How does a small protein grip a surface made largely of short side chains and hydrocarbons? That is the problem posed by this site on an antitoxin VbhA domain-containing protein from Hymenobacter. Its helices present alanines, leucines, isoleucines and a few aromatic rings, interspersed with charged residues and flanked by loops. A binder has to fit that shape while paying for any polar group it takes out of water.

The target sequence is: METPYFNPIPTDLPEQEAAARQKRQRHAEWGIAVASMGGTGPKPELLLELQRYIDGELTIQQIAQLPYSSELGKSAALQAILTRERLSSTV

The starting design is a helical minibinder of 87 residues: SENEKILDKYVSKFKKGKSYVEKLRAVFEFLIALAKADTEVAKKILKEIDKSGPGDVHLVIKIFKAFLEKYPVDEKYVDRFIEVVLQ

Here is the predicted structure of the unmutated complex.
Amino acid sequence: METPYFNPIPTDLPEQEAAARQKRQRHAEWGIAVASMGGTGPKPELLLELQRYIDGELTIQQIAQLPYSSELGKSAALQAILTRERLSSTV
Amino acid sequence: SENEKILDKYVSKFKKGKSYVEKLRAVFEFLIALAKADTEVAKKILKEIDKSGPGDVHLVIKIFKAFLEKYPVDEKYVDRFIEVVLQ
């Protein structure tokens, strides 16, 4: 039995935007599946952040920097992932 | 194919894992190999997974999503791995 975590994607979006939201939602759902193997599901606050990410209201960089806890501010992995692009895009 | 070999290797490692941390590590090792991610990025991901484990759901989800956004991969292999995770 599956319960959707996220709002239906609106049917009146341009095709490109609807496809982008579908992709972001699929990645979020994959992340939830992986992270929940230990039996703890995502918190409601995280689901709200992910919904805004799917809708294009938050970028992944903004989500990574949200100050919900000191652990997020200390993530060397997130900083490394997100800053890699700066070196190649400053041509 | 190289990607099929990567999938087979890390699905096997995932299934042999005895703890949630070992299984989670196998998932991220798979993504790193599939994407041919930078060694420095890979080290930082695996170090944080080893420290945080499945108890930090928030961090795990964010690392997973950020990785897929920055590292293009053939998503059918990710989908096949996730099917194993959900079993």

Each candidate below carries one mutation and is ranked against the incumbent, the best design up to that point. All structures and binding effects here are computed, and would need experiments to confirm them.

## Candidate 1: I63->L

Against the starting design, I63->L is predicted to make a far poorer binder. The binder's I63 sits in helix 4, where it rests against target A77 and L78. Leucine has the same volume but branches one carbon farther from the backbone, so shape may matter here. The mutant cannot be placed on the target with confidence, however, leaving no new contacts to explain the drop. Isoleucine stays.

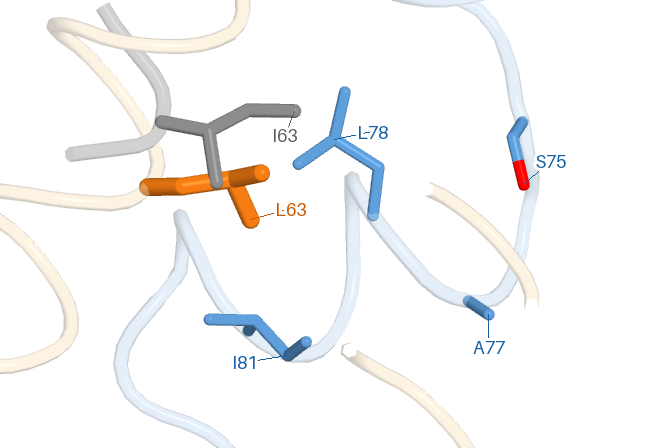
I63->L beside target S75, A77, L78 and I81, with the old side chain in gray, the new one in orange and target residues in blue. Here and below, any dashes link polar atoms that lie close in one sampled model; the text counts only contacts that most of the models share.

## Candidate 2: E48->H

Relative to the incumbent, E48->H makes the modelled interaction much weaker. From helix 3 of the binder, E48 hydrogen bonds to target S75 and to the backbone of A76 and A77. A carboxylate suits the start of a helix, where backbone NH groups lack partners, and histidine is probably a poor substitute. That remains an inference, since the mutant yields no reliable bound structure. The starting design holds its place.

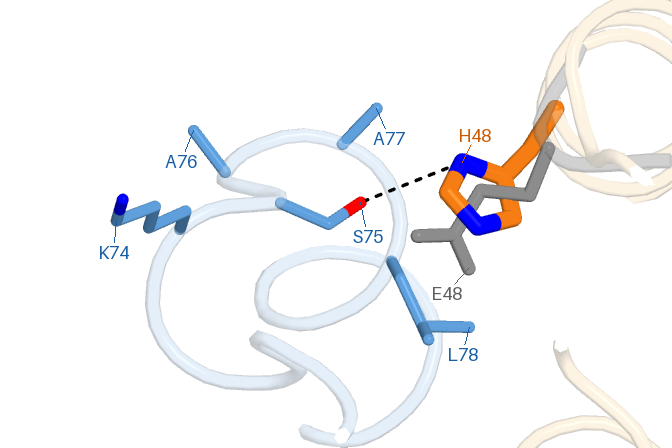
E48->H with the target stretch from K74 to L78.

## Candidate 3: H58->D

With H58->D, recognition of the target is expected to improve. The histidine, early in binder helix 4, lies against target L46 and Y68. Aspartate keeps those neighbors and also reaches target K43, hydrogen bonding to its backbone. Nearby, binder V57 picks up target G41, and binder I61 picks up P42.

A small hydrogen bond acceptor seems to let this end of the helix settle against the target's loop, and its negative charge may also suit the lysine. D58 is carried forward.

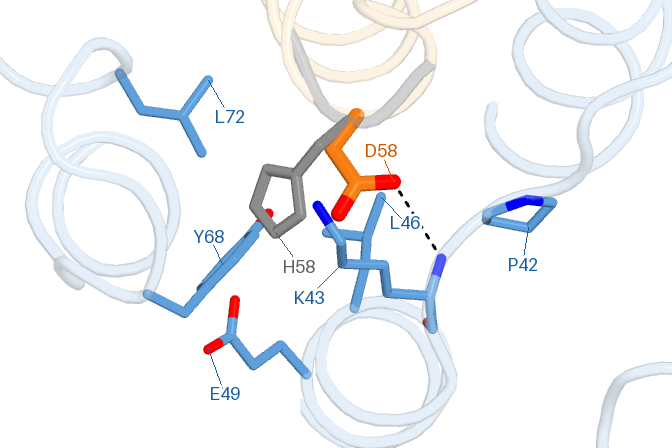
H58->D among target P42, K43, L46, E49, Y68 and L72.

## Candidate 4: I63->L alongside D58

Made on the new incumbent, I63->L is predicted to leave the binder poorer. In this background the binder's I63 only grazes target S75, A77, L78 and I81, whereas leucine packs against A77 and L78. The contacts therefore do not explain the loss. The penalty is less severe than in the starting design, a reminder that a mutation's effect depends on the sequence around it. I63 is retained.

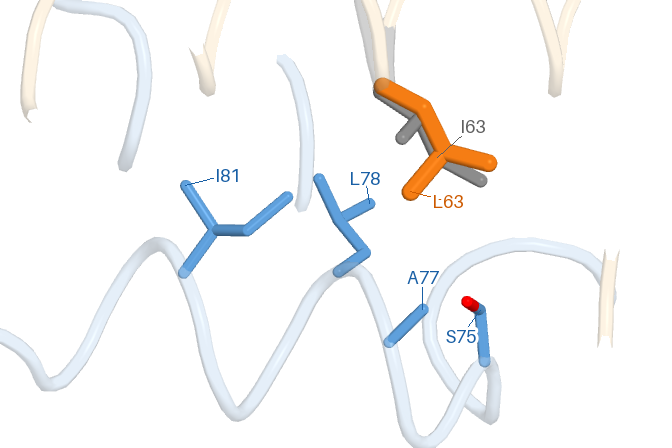
I63->L shown against target S75, A77, L78 and I81.

## Candidate 5: K65->L

K65->L makes the computed interaction far stronger than the incumbent's. The lysine, on binder helix 4, lies among target A28, L50, Y53 and I60, a largely nonpolar group with no acid to balance its charge. Leucine keeps A28 and I60, gives up L50 and Y53, and adds H27.

Elsewhere, binder Y20 gains target A35, binder L59 trades target L72 for L78, and binder D58 and K62 each lose some contact. The likely benefit is that leucine covers a greasy patch without the cost of pulling a charge out of water. L65 joins D58 in the incumbent.

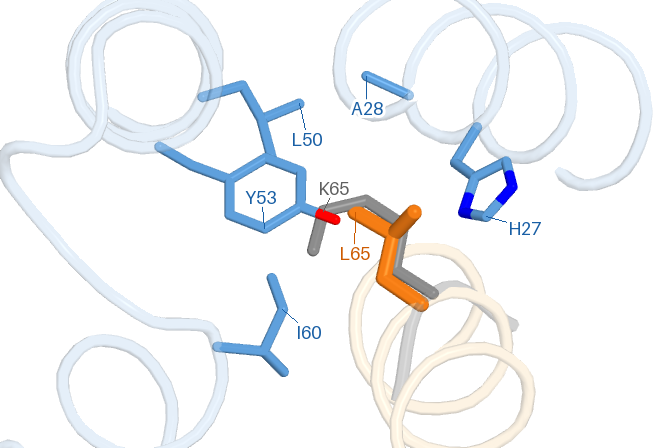
K65->L surrounded by target H27, A28, L50, Y53 and I60.

## Candidate 6: I63->F

Should I63->F be made, recognition of the target is predicted to deteriorate. Phenylalanine meets target A77 and L78, just as the binder's isoleucine does. Helix 4 gains some packing elsewhere, but helix 3 loses ground: binder V41 leaves target A80, and binder E48 loses its packing against S75 and its hydrogen bond to the A77 backbone.

The ring may be too bulky, although size cannot account for the leucine results. A preference for isoleucine's particular shape would fit both substitutions. The incumbent stands.

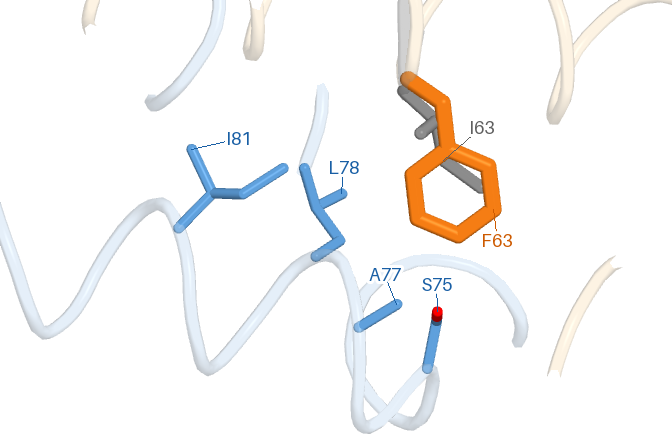
I63->F next to target S75, A77, L78 and I81.

## Candidate 7: L24->Y

Against the incumbent, L24->Y is predicted to leave binding about the same. L24, in binder helix 2, touches target M37. Tyrosine extends that contact to V34 and A35 and hydrogen bonds to the A35 backbone. Meanwhile, binder Y20 loses its own hydrogen bond and packing with A35, and binder L59 loses target L78. One tyrosine appears simply to take over the other's job, and the mutation is not kept.

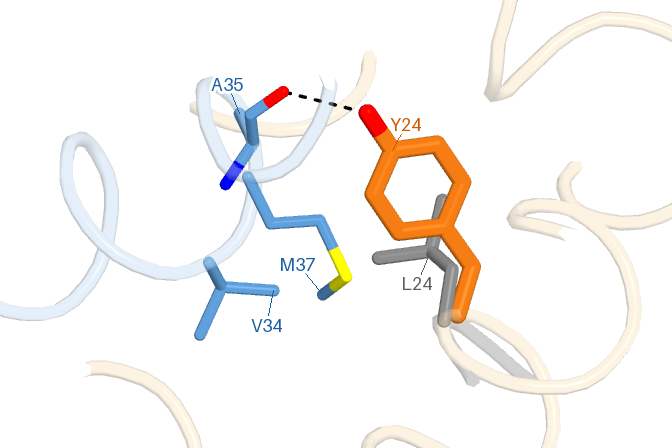
L24->Y near target V34, A35 and M37.

## Candidate 8: K62->L

Relative to the incumbent, K62->L strengthens the predicted interaction. In the starting design this helix 4 lysine forms a salt bridge with target E49, but in the incumbent it only leans on the target's I63 and L78. Leucine keeps both and adds target L46 and L72, plausibly a better match for such a hydrophobic cluster.

Binder D58 also gains a hydrogen bond to target Y68, while binder L59 and L65 reach target L72 and Y53, respectively. The gain comes even though binder V41 loses target A80 and binder E48 lets go of S75. L62 is carried forward with D58 and L65.

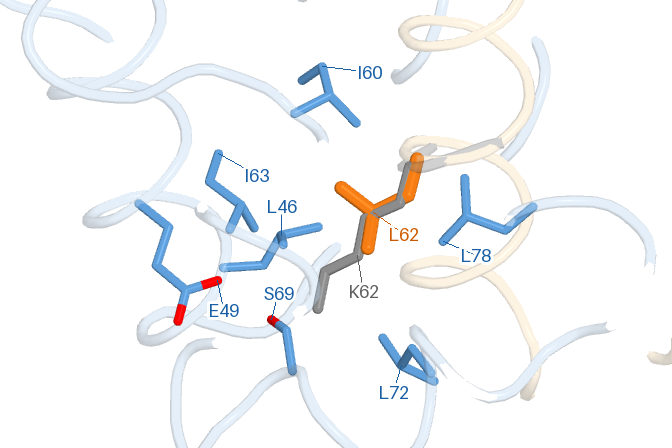
K62->L amid target L46, E49, I60, I63, S69, L72 and L78.

## Candidate 9: L68->M

With L68->M, recognition is expected to continue essentially unaltered. The binder's L68, late in helix 4, lies against the rings of target H27 and W30, and methionine does likewise. The two side chains are nonpolar and similar in size, and methionine's extra flexibility apparently adds little. Leucine remains.

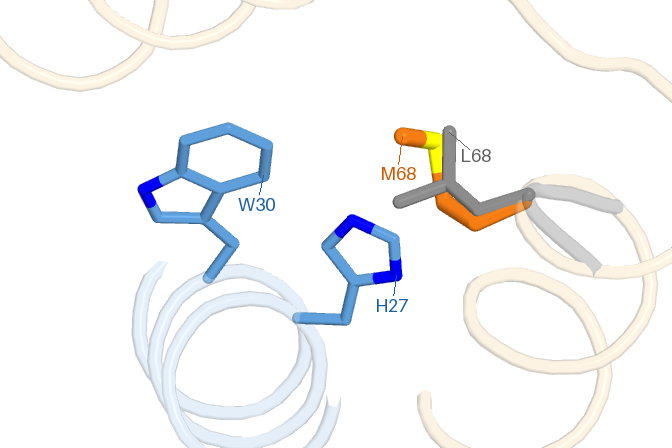
L68->M beside target H27 and W30.

## Candidate 10: I82->V

I82->V is predicted to give a binder about as good as the incumbent. This helix 5 position contacts target W30 with either side chain, and in the mutant binder V41 regains target A80. Valine is isoleucine with one carbon fewer, and that carbon seems dispensable for covering the tryptophan. With no clear gain, I82 stays.

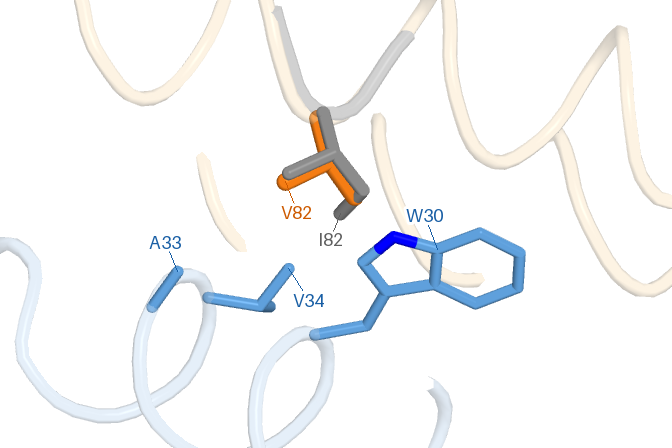
I82->V with target W30, A33 and V34.

## Candidate 11: L59->Y

Compared with the incumbent, L59->Y makes the modelled interaction weaker. At this helix 4 position, leucine and tyrosine both contact target L72 and S75. The difference shows up next door, where binder L62 and I63 both lose target L78.

Binder E48 recovers hydrogen bonds to target S75 and the A76 backbone, but these evidently do not compensate. The larger ring may nudge the target's helix away from its hydrophobic partners. L59 is retained.

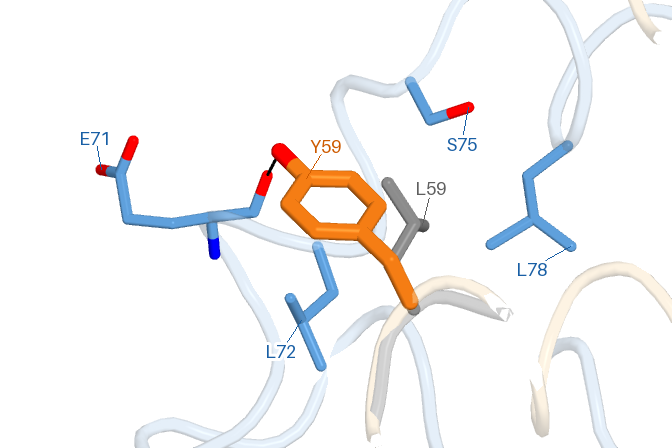
L59->Y alongside target E71, L72, S75 and L78.

## Candidate 12: L62->F

If L62->F is made, predicted recognition deteriorates. Phenylalanine keeps all of the leucine's target partners, L46, I63, L72 and L78, and adds S69. Around it, though, binder I63 loses target L78, binder L59 loses S75, and binder K70 loses a hydrogen bond to the L82 backbone, while binder E48 regains its bond to S75. The ring probably takes up more room than this cluster offers, at the expense of its neighbors. The incumbent is unchanged.

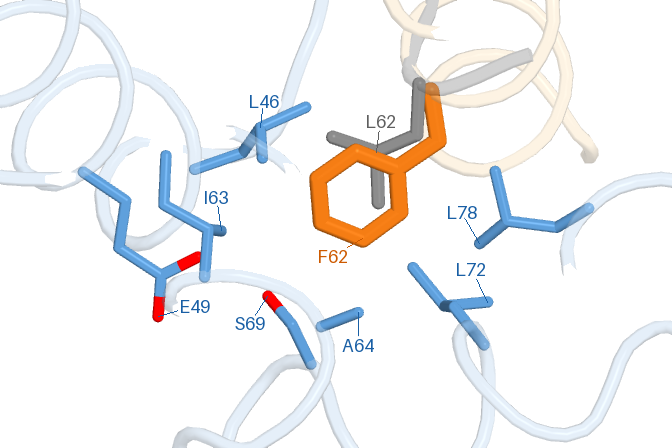
L62->F among target residues including L46, I63, S69, L72 and L78.

## Candidate 13: L62->D

Against the incumbent, L62->D is predicted to produce a poorer binder. Aspartate still touches target L72 and L78 but no longer reaches the target's L46 or I63. Among other shifts, binder D58 loses its hydrogen bond to target Y68, and binder E48 regains bonds to S75 and the A77 backbone.

Leucine thus outranks lysine, phenylalanine and aspartate here, which suggests a need for an uncharged side chain of moderate size. L62 stays.

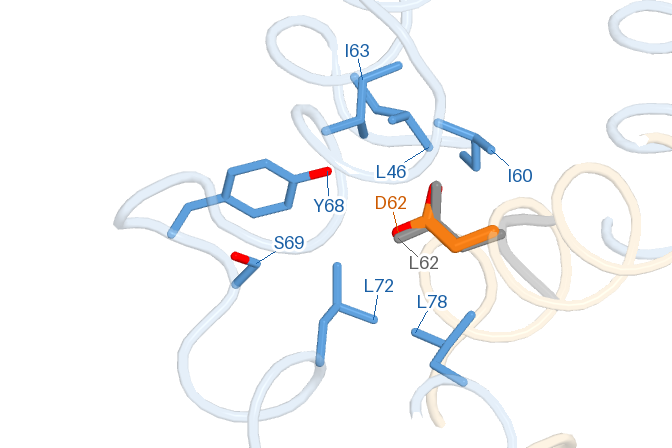
L62->D facing target L46, I60, I63, Y68, S69, L72 and L78.

## Candidate 14: L24->V

L24->V makes the computed interaction neither clearly stronger nor weaker than the incumbent's. The shorter valine still reaches target M37 from helix 2. Farther off, binder E48 gains hydrogen bonds while binder L59, L62 and K70 shed contacts. Since tyrosine is also about neutral here, this position seems tolerant of size, with M37 covered in each case. Leucine is kept.

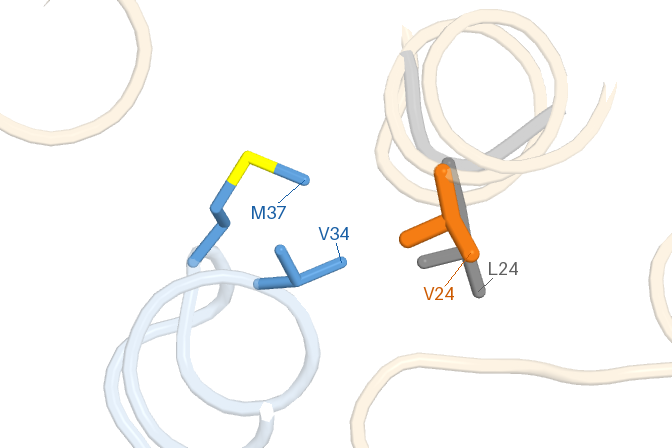
L24->V next to target V34 and M37.

## Candidate 15: Y20->V

Should Y20->V be made, recognition is expected to stay much as it is. Y20, in binder helix 2, hydrogen bonds to the backbone of target A35 and lies across A35, M37 and G38. Valine retains only G38, while binder E48 regains its hydrogen bond to target S75. The contacts do not fully explain why so much can be given up, though a hydrogen bond is often worth little when water can replace it. Y20 remains.

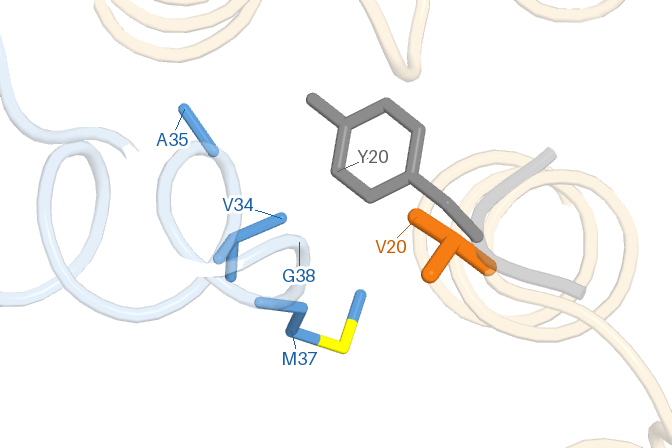
Y20->V near target V34, A35, M37 and G38.

## Candidate 16: Y71->F

Against the incumbent, Y71->F is predicted to leave the binder essentially unchanged. Y71 sits in the binder loop after helix 4 and rests against target R84, as does phenylalanine. The starting design's hydrogen bond to R84 is already absent in the incumbent, which may be why removing the hydroxyl matters so little. The mutation is not carried forward.

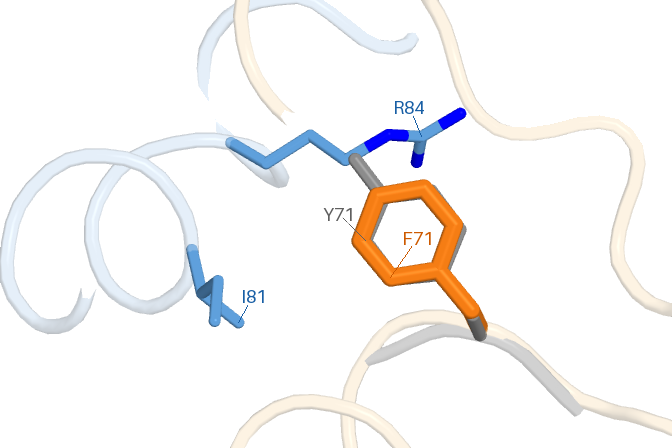
Y71->F beside target I81 and R84.

## What this target wants from a binder

The best design overall is candidate 8, which combines H58->D, K65->L and K62->L. It is predicted to bind far better than the start, and its interface is modelled with confidence.

Its sequence is: SENEKILDKYVSKFKKGKSYVEKLRAVFEFLIALAKADTEVAKKILKEIDKSGPGDVDLVILIFLAFLEKYPVDEKYVDRFIEVVLQ

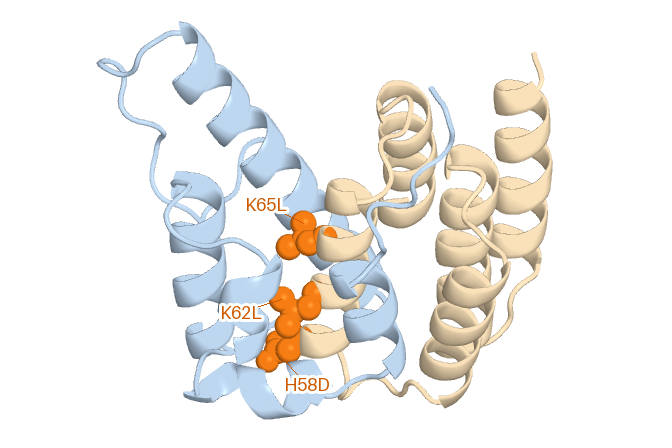
The whole final complex, with the target in pale blue, the binder in pale orange and the mutated side chains D58, L62 and L65 as orange spheres.

The predictions favor an interface built around binder helix 4. Positions 62 and 65 do best with leucine, the first facing the target's L46, I63, L72 and L78, and the second facing H27, A28, Y53 and I60. Position 58 favors aspartate, which can accept hydrogen bonds from the target's K43 backbone and Y68. Among the residues compared, isoleucine is preferred at binder position 63 and leucine at 59. Binder V57, I61 and F64 extend the nonpolar face, and binder E75 pairs with target K23 and R26, though no candidate tests these positions.

Around that core, binder positions 20, 24, 68, 71 and 82 tolerate the nonpolar or aromatic replacements tried, with little predicted change in binding. Glutamate is the safer choice at position 48: histidine fares much worse in the starting design, even though the final model lacks the glutamate's hydrogen bonds.

The predictions argue against charged side chains at binder positions 62 and 65, aromatic rings at 59, 62 and 63, and even a shifted branch point at 63. They favor medium-sized aliphatic side chains against the target's hydrophobic patches, with charge placed where a polar partner can meet it.